The target is the transcription regulator PadR N-terminal domain-containing protein from a Candidatus Bathyarchaeota archaeon.

Target sequence: MANPITYQHEQYAPENPKKIQGQIIRGLRYFLVLHILKLQPMHGYKIITVIRKNFGIYLGPSSIYPLLRDLERWNYLESEWRTEDFHPKRVFKLTTQGQNLLRFIENSVGHMITGLRINGKTNQD

Starting minibinder: NDEERQDLLGELEFELLKLKDFIKDGDDEDARNVIIIVKNLAAKLGMEPEEAFAEVWDEVEAILAQ

Predicted structure:
């Protein structure tokens, strides 16, 4: 008698949950950058390292630097030079406008989890 | 180790993107700060400065000649 579970495994290769997580992390990169900088100001490449250490996902400089540049041009971030061990580093931090943007995004993410409505019903109903 | 070298190469790539923007915008003082950072990264990687700066080497030389 054939085992139905074994047959199903032979026909399917389910998506790697890490690949799915990676797609979510990449889509939320603006939120992650703002949230990380809420915790502390830091230089730009450190942000890439923090994401890798926490999620195992590498978002490289070509993804993260343009995002930081745009956020700064839009006045959600500001940056300044600091000297550490006799070498300059460019440190990014949230502006007041950036903190407000982050709060707006946090509410949006919360709404996705608890406030979604389908035909007048919520995902909690 | 291999992870440490990959991080240094990533830092170099990040700083070069920044340097290109400062050069394009004419922010020579900020560009000079990034040039210092890139030289330090090059030394850690065992790279010559010309190799590290790659396609922006001529612009870097012009800034340093001022």
């Amino acid at each position: 008698m054939a085992n139905p579970i074994t047959y199903q495994h032979e026909q399917y290769a389910p998506e790697n949950p890490k690949k799915i997580q990676g797609q979510i992390i990449r889509g939320l990169r603006y939120f992650l950058v703002l949230h990380i900088l809420k915790l502390q100001p830091m230089h730009g490449y450190k942000i890439i390292t923090v994401i890798r250490k926490n999620f195992g996902i590498y978002l490289g400089p070509s993804s993260i630097y343009p995002l930081l540049r745009d956020l700064e041009r839009w006045n959600y971030l500001e940056s300044e030079w600091r000297t550490e061990d006799f070498h300059p580093k460019r440190v990014f931090k949230l502006t007041t406008q950036g903190q407000n943007l982050l709060r707006f995004i946090e509410n949006s993410v919360g709404h996705m989890i608890t406030g979604l409505r389908i035909n007048g019903k919520t995902n909690q109903d | 180790n291999d992870e440490e070298r990959q991080d240094l190469l990533g830092e170099l790539e990040f700083e070069l993107l920044k340097l290109k923007d400062f050069i394009k915008d004419g922010d020579d003082e900020d560009a000079r700060n990034v040039i210092i950072i890139v030289k330090n990264l090059a030394a850690k990687l065992g790279m010559e400065p010309e190799e590290a700066f790659a396609e922006v080497w001529d612009e870097v030389e012009a800034i340093l000649a001022q």

Every structure and binding outcome here was computed, and none was measured.

The first variant combined Glu11→Asp and Asp21→Trp in the binder's first helix. Glu11 had rested against the target's Tyr45, while Asp21 had packed against and hydrogen-bonded to Tyr65 and formed a salt bridge with Arg69. The predicted interaction lost a great deal of strength against the starting sequence, which remained the working design. No reliable pose emerged. Tryptophan cannot replace a salt bridge, but the pair alone could not show which mutation was responsible.

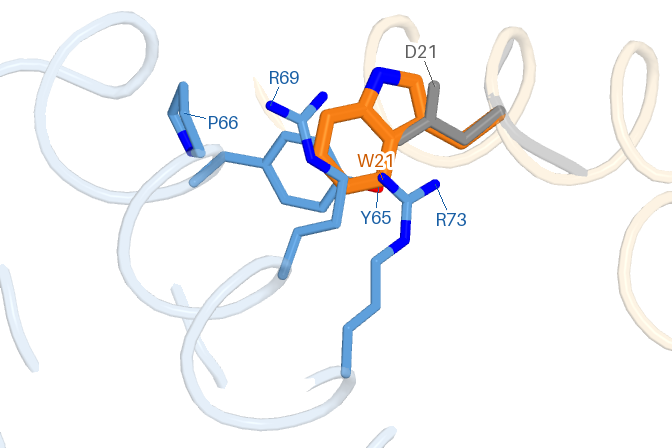
Asp21→Trp overlaid on the earlier pose near the target's Tyr65, Arg69 and Arg73, with the old side chain gray, the new one orange and target residues blue. In every panel, a dashed line is a polar contact in that particular model; the text goes by what most predictions agree on, which may be fewer bonds.

Asp7→Gly removed a first-helix side chain that lay against the target's Tyr45, hydrogen-bonded to it and paired with Arg52. The predicted call was sharply reduced binding. The model could not place this variant with confidence. Glycine offers none of those side-chain interactions and tends to destabilize helices, and either could have mattered.

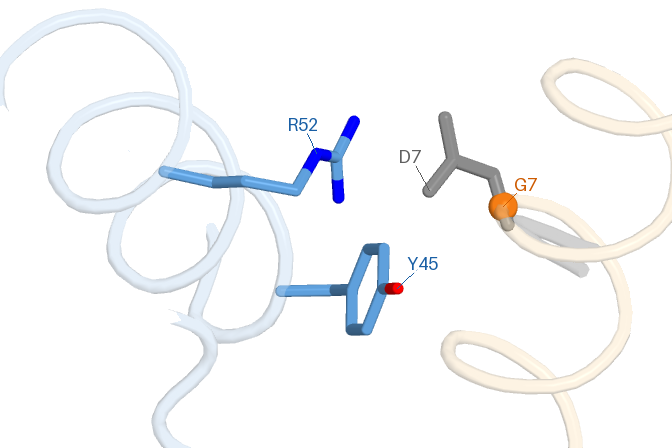
Asp7→Gly overlaid on the earlier pose beside the target's Tyr45 and Arg52.

In the second helix, Asp30→Ser came with Asn33→Pro. Asp30 had packing and a hydrogen bond with the target's Trp81, plus a salt bridge to Arg90, and Asn33 sat against Trp81 and Pro88. This form of the binder was predicted to grip far less tightly. Its position was uncertain. Proline interrupts a helix's backbone hydrogen bonds, making it a natural suspect, though serine also gave up a charge.

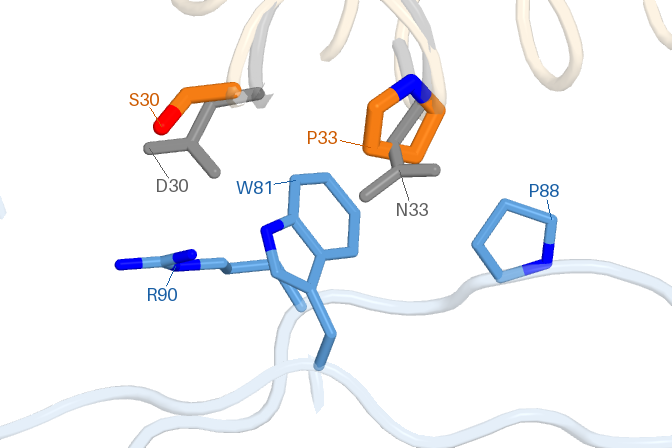
Asp30→Ser and Asn33→Pro overlaid on the earlier pose by the target's Trp81, Pro88 and Arg90.

Phe22→His changed a first-helix residue that only grazed the target's Trp81. For predicted binding, it was strongly detrimental. There was no dependable pose, and so faint a contact hardly explains the loss. Perhaps the phenylalanine supported the binder's own fold in a way the more polar histidine could not.

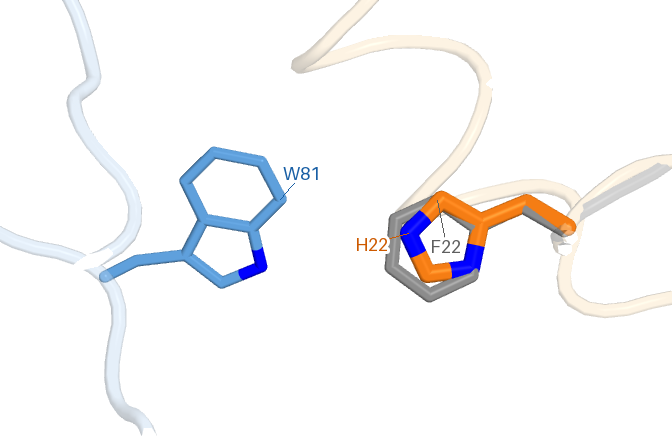
Phe22→His overlaid on the earlier pose near the target's Trp81.

Glu11→Asp then appeared alone, shortening the side chain that leaned on the target's Tyr45. With it, the binder's modelled hold loosened drastically. No convincing complex formed. Since the charge was unchanged, glutamate's extra reach or greater helix preference probably mattered. This mutation could therefore account for the first variant's loss, leaving Asp21→Trp unjudged.

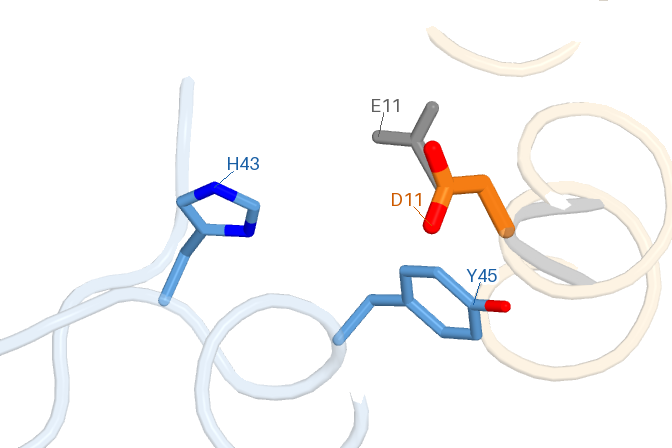
Glu11→Asp overlaid on the earlier pose next to the target's His43 and Tyr45.

Glu13→Asn and Leu17→Ile altered neighboring turns of the first helix. Both original residues touched the target's Pro61, and Leu17 also met Tyr65. Grafting the pair onto the working design greatly loosened its predicted grip. The binder found no trustworthy placement. Asparagine is shorter than glutamate and isoleucine branches closer to the backbone than leucine, so either might have spoiled the fit.

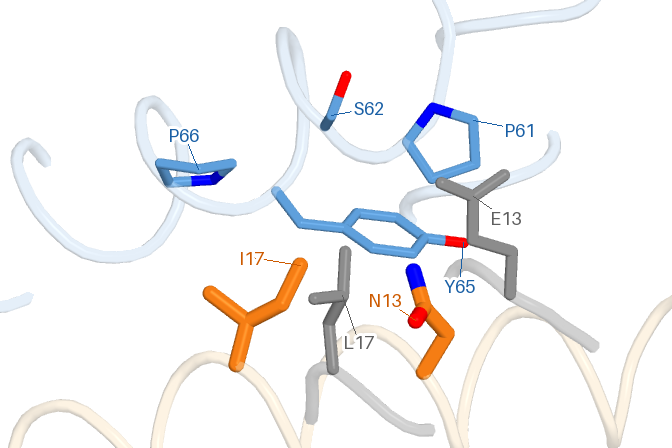
Leu17→Ile and Glu13→Asn with the target's Pro61, Ser62, Tyr65 and Pro66.

Asp21→Glu and Asp30→Glu lengthened two acids, the first engaging the target's Tyr65 and Arg69, the second Trp81 and Arg90. The computed interaction lost strength against the working design. Glu30 kept all its predecessor's contacts. Glu21 still lay against Tyr65 but lost the hydrogen bond and traded Arg69 for Arg73. That suggests aspartate's length suited position 21 better, although neither mutation was tested alone.

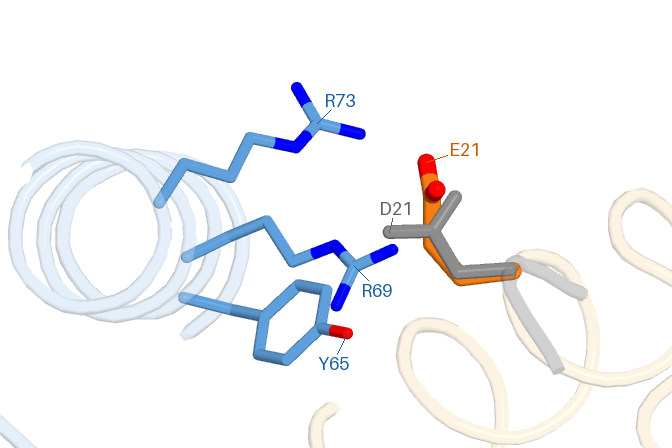
Asp21→Glu among the target's Tyr65, Arg69 and Arg73.

Glu13→Val and Leu17→Ser returned to the residues covering the target's Pro61 and, for Leu17, Tyr65. The prediction was much weaker binding. The binder adopted a different pose, with Val13 against Pro61, Ser62, Tyr65 and Pro66, and Ser17 against Arg69. Small, polar serine may have been unable to stand in for leucine, and valine's wider contacts did not rescue the pair.

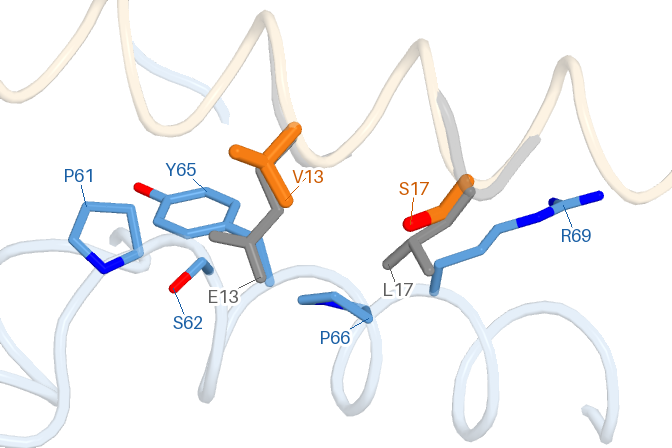
Glu13→Val and Leu17→Ser, with the old binder overlaid on the new pose, near the target's Pro61, Ser62, Tyr65, Pro66 and Arg69.

Asp30→Ile and Ile37→Leu both fell in the second helix, where Asp30 engaged the target's Trp81 and Arg90, and Ile37 nestled against Trp81 and Pro88. This form was expected to grip far less tightly. Its docking was unresolved. Isoleucine's side chain can make neither a hydrogen bond nor a salt bridge, a plausible cost at position 30, but Leu37 may have contributed too.

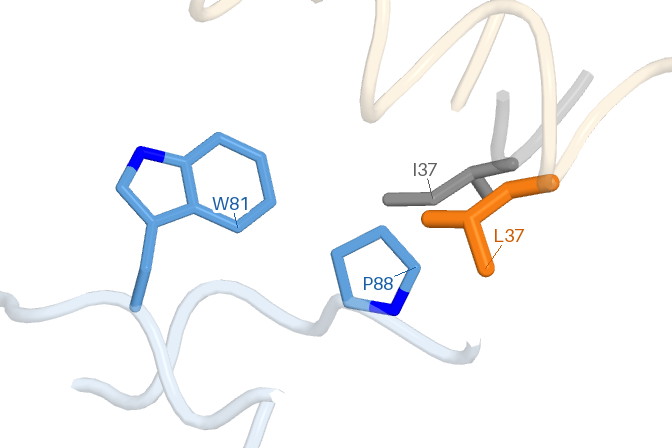
Ile37→Leu beside the target's Trp81 and Pro88.

Leu17→Met, on its own, replaced the side chain lying across the target's Pro61 and Tyr65. As far as modelled binding went, it was highly detrimental. No pose was credible. Methionine is also hydrophobic, so together with the isoleucine and serine variants, this suggests that leucine's particular shape mattered.

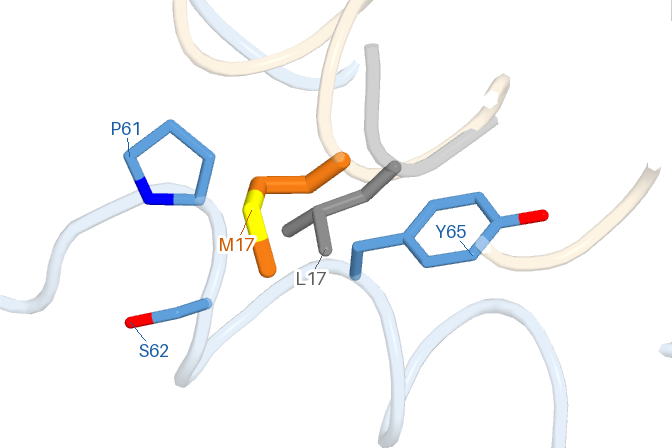
Leu17→Met with the target's Pro61, Ser62 and Tyr65.

Gly10→Ala added a methyl group where the first helix brushed the target's Tyr45, Tyr58 and Pro61. The predicted hold loosened greatly. Ala10 still skimmed Tyr58 and Pro61 but no longer Tyr45. Alanine usually stabilizes helices, so the likelier problem was space: glycine may have let this helix sit especially close to the target.

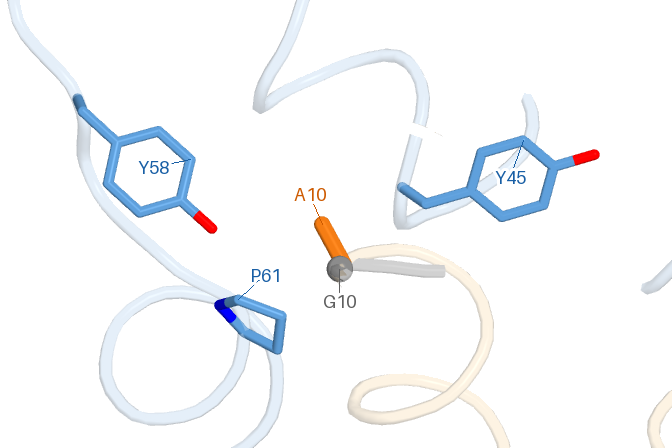
Gly10→Ala near the target's Tyr45, Tyr58 and Pro61.

Asn33→Leu was paired with Glu50→Arg. Asn33 had touched the target's Trp81 and Pro88, while Glu50, in the third helix, had no lasting target contact. Adding both improved the predicted grip, and this variant became the working design. Leu33 packed against Trp81 alone, and Arg50 made no consistent contact either. Leucine plausibly suited both the aromatic surface and the helix better than asparagine or proline, but an indirect effect of Arg50 could not be excluded.

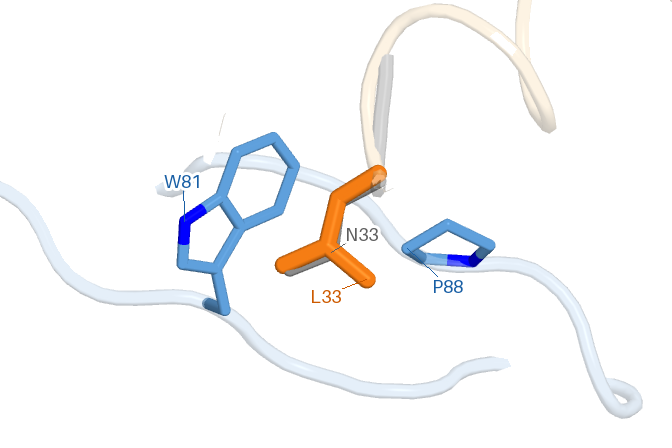
Asn33→Leu next to the target's Trp81 and Pro88.

On that background came Phe14→Glu and Leu17→Ala. Phe14, in the first helix, fitted against the target's Gly44, Pro61, Tyr65 and Leu68, with Leu17 sharing Pro61 and Tyr65. The predicted interaction lost much of its strength. The model settled on no clear arrangement. Putting a charge into a largely nonpolar patch while trimming its neighbor probably dismantled the hydrophobic center of the interface.

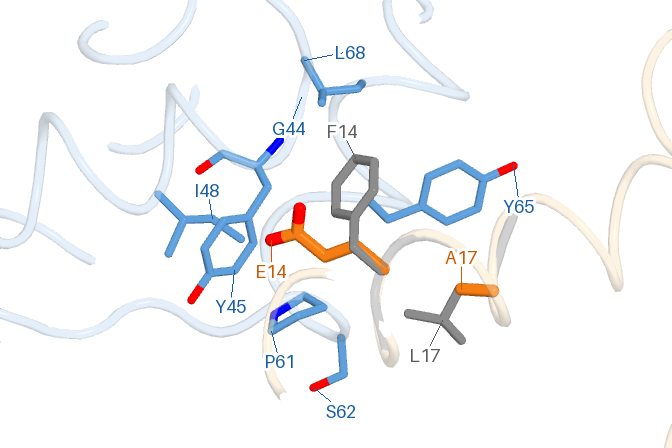
Phe14→Glu and Leu17→Ala overlaid on the earlier pose by the target's Gly44, Pro61, Tyr65 and Leu68.

Ile37→Leu was next tried alone, at the second helix's contact with the target's Trp81 and Pro88. The computed verdict was reduced binding. Leu37 touched both residues, so the contacts did not explain the drop, though finer shape differences might. The loss was milder than with Asp30→Ile alongside, hinting that Ile30 had done its own damage, although the backgrounds differed.

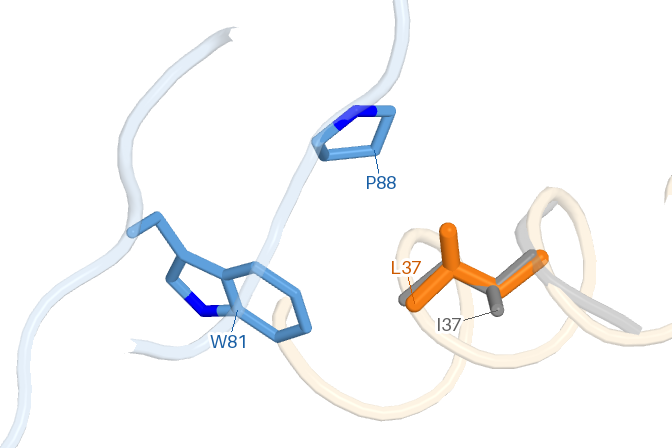
Ile37→Leu against the target's Trp81 and Pro88.

Gln6→Asp and Phe14→Asn changed one first-helix residue that scarcely reached the target's Tyr45 and another that packed against Gly44, Pro61, Tyr65 and Leu68. The resulting binder was predicted to grip far less tightly. It could not be placed reliably. As with glutamate at position 14, losing the aromatic ring was the likeliest cause, though both variants carried a second mutation.

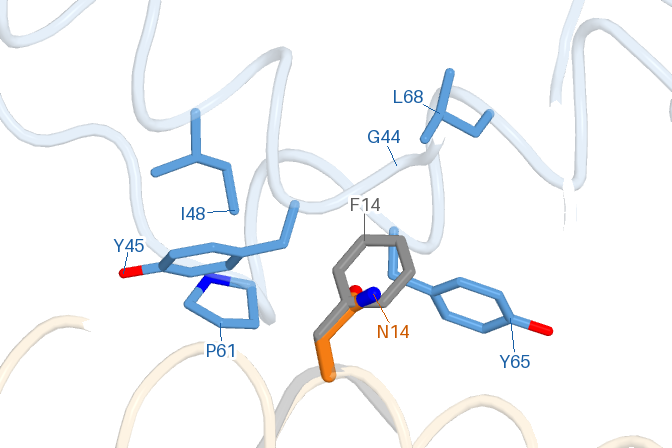
Phe14→Asn overlaid on the earlier pose near the target's Gly44, Pro61, Tyr65 and Leu68.

Lys18→Glu reversed the charge of a first-helix residue resting on the target's Tyr65. For predicted binding it was beneficial, and it joined the working design. Glu18 stayed against Tyr65 and gained a salt bridge to Arg90, which lysine's positive charge had probably repelled. Elsewhere on the binder, Leu33 picked up Pro88, while Asp30 lost its own Arg90 bridge and its packing against Trp81, keeping the hydrogen bond. Arg90 had changed partners, apparently for a net gain.

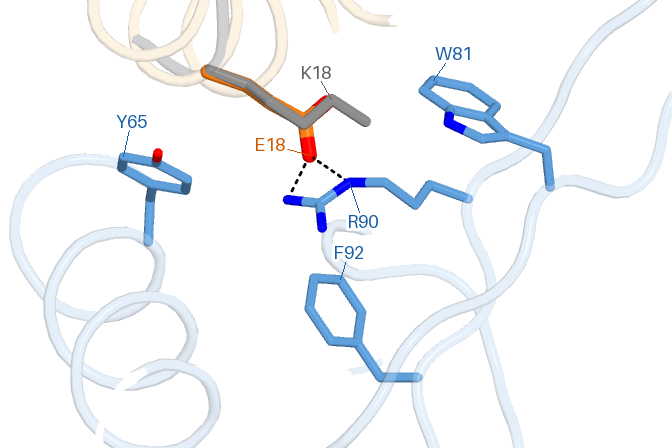
Lys18→Glu among the target's Tyr65, Trp81, Arg90 and Phe92.

That variant was the best overall. It carried Lys18→Glu, Asn33→Leu and Glu50→Arg, had a confidently modelled interface and was predicted to bind far better than the starting design.

Final minibinder: NDEERQDLLGELEFELLELKDFIKDGDDEDARLVIIIVKNLAAKLGMEPREAFAEVWDEVEAILAQ

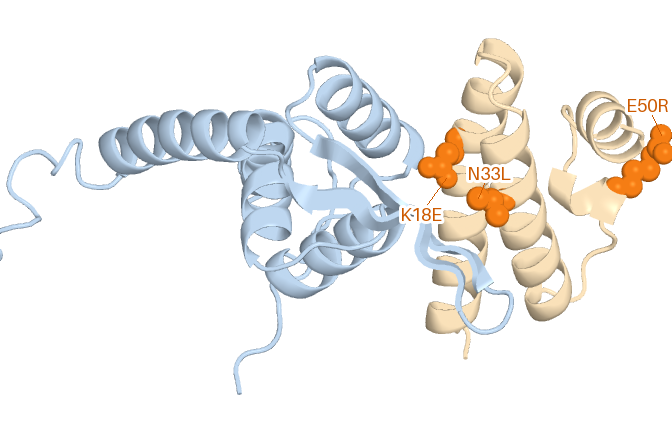
The final complex, with the target pale blue, the binder pale orange and side chains that differ from the start as orange spheres.

For this target, the predictions favor a closely fitted hydrophobic center on the binder's first helix: Phe14 against the target's Gly44, Pro61, Tyr65 and Leu68, Leu17 across Pro61 and Tyr65, and tiny Gly10 nearby. On the second helix, they favor nonpolar Leu33, Val34, Ile36 and Ile37 covering the target's Trp81 and Pro88, with Asp30 hydrogen-bonding to Trp81 and Asn40 to His87.

Around these patches, they favor acids facing the target's arginines. In the final model, the binder's Glu3 and Asp7 paired with Arg52, Glu18 with Arg90, Asp21 with Arg69 and Asp25 with Arg73. Asp7 and Asp21 also hydrogen-bonded to the target's Tyr45 and Tyr65, respectively.

The predictions argue against polar residues at binder position 14, a positive charge at 18, stripping the side chain from 7 and, more tentatively, proline in the second helix. They also discourage trusting a mutation because it looks mild. Glu11→Asp, Leu17→Met, Ile37→Leu and Gly10→Ala each weakened predicted binding on their own, as did Phe22→His at a position that initially had almost no contact with the target.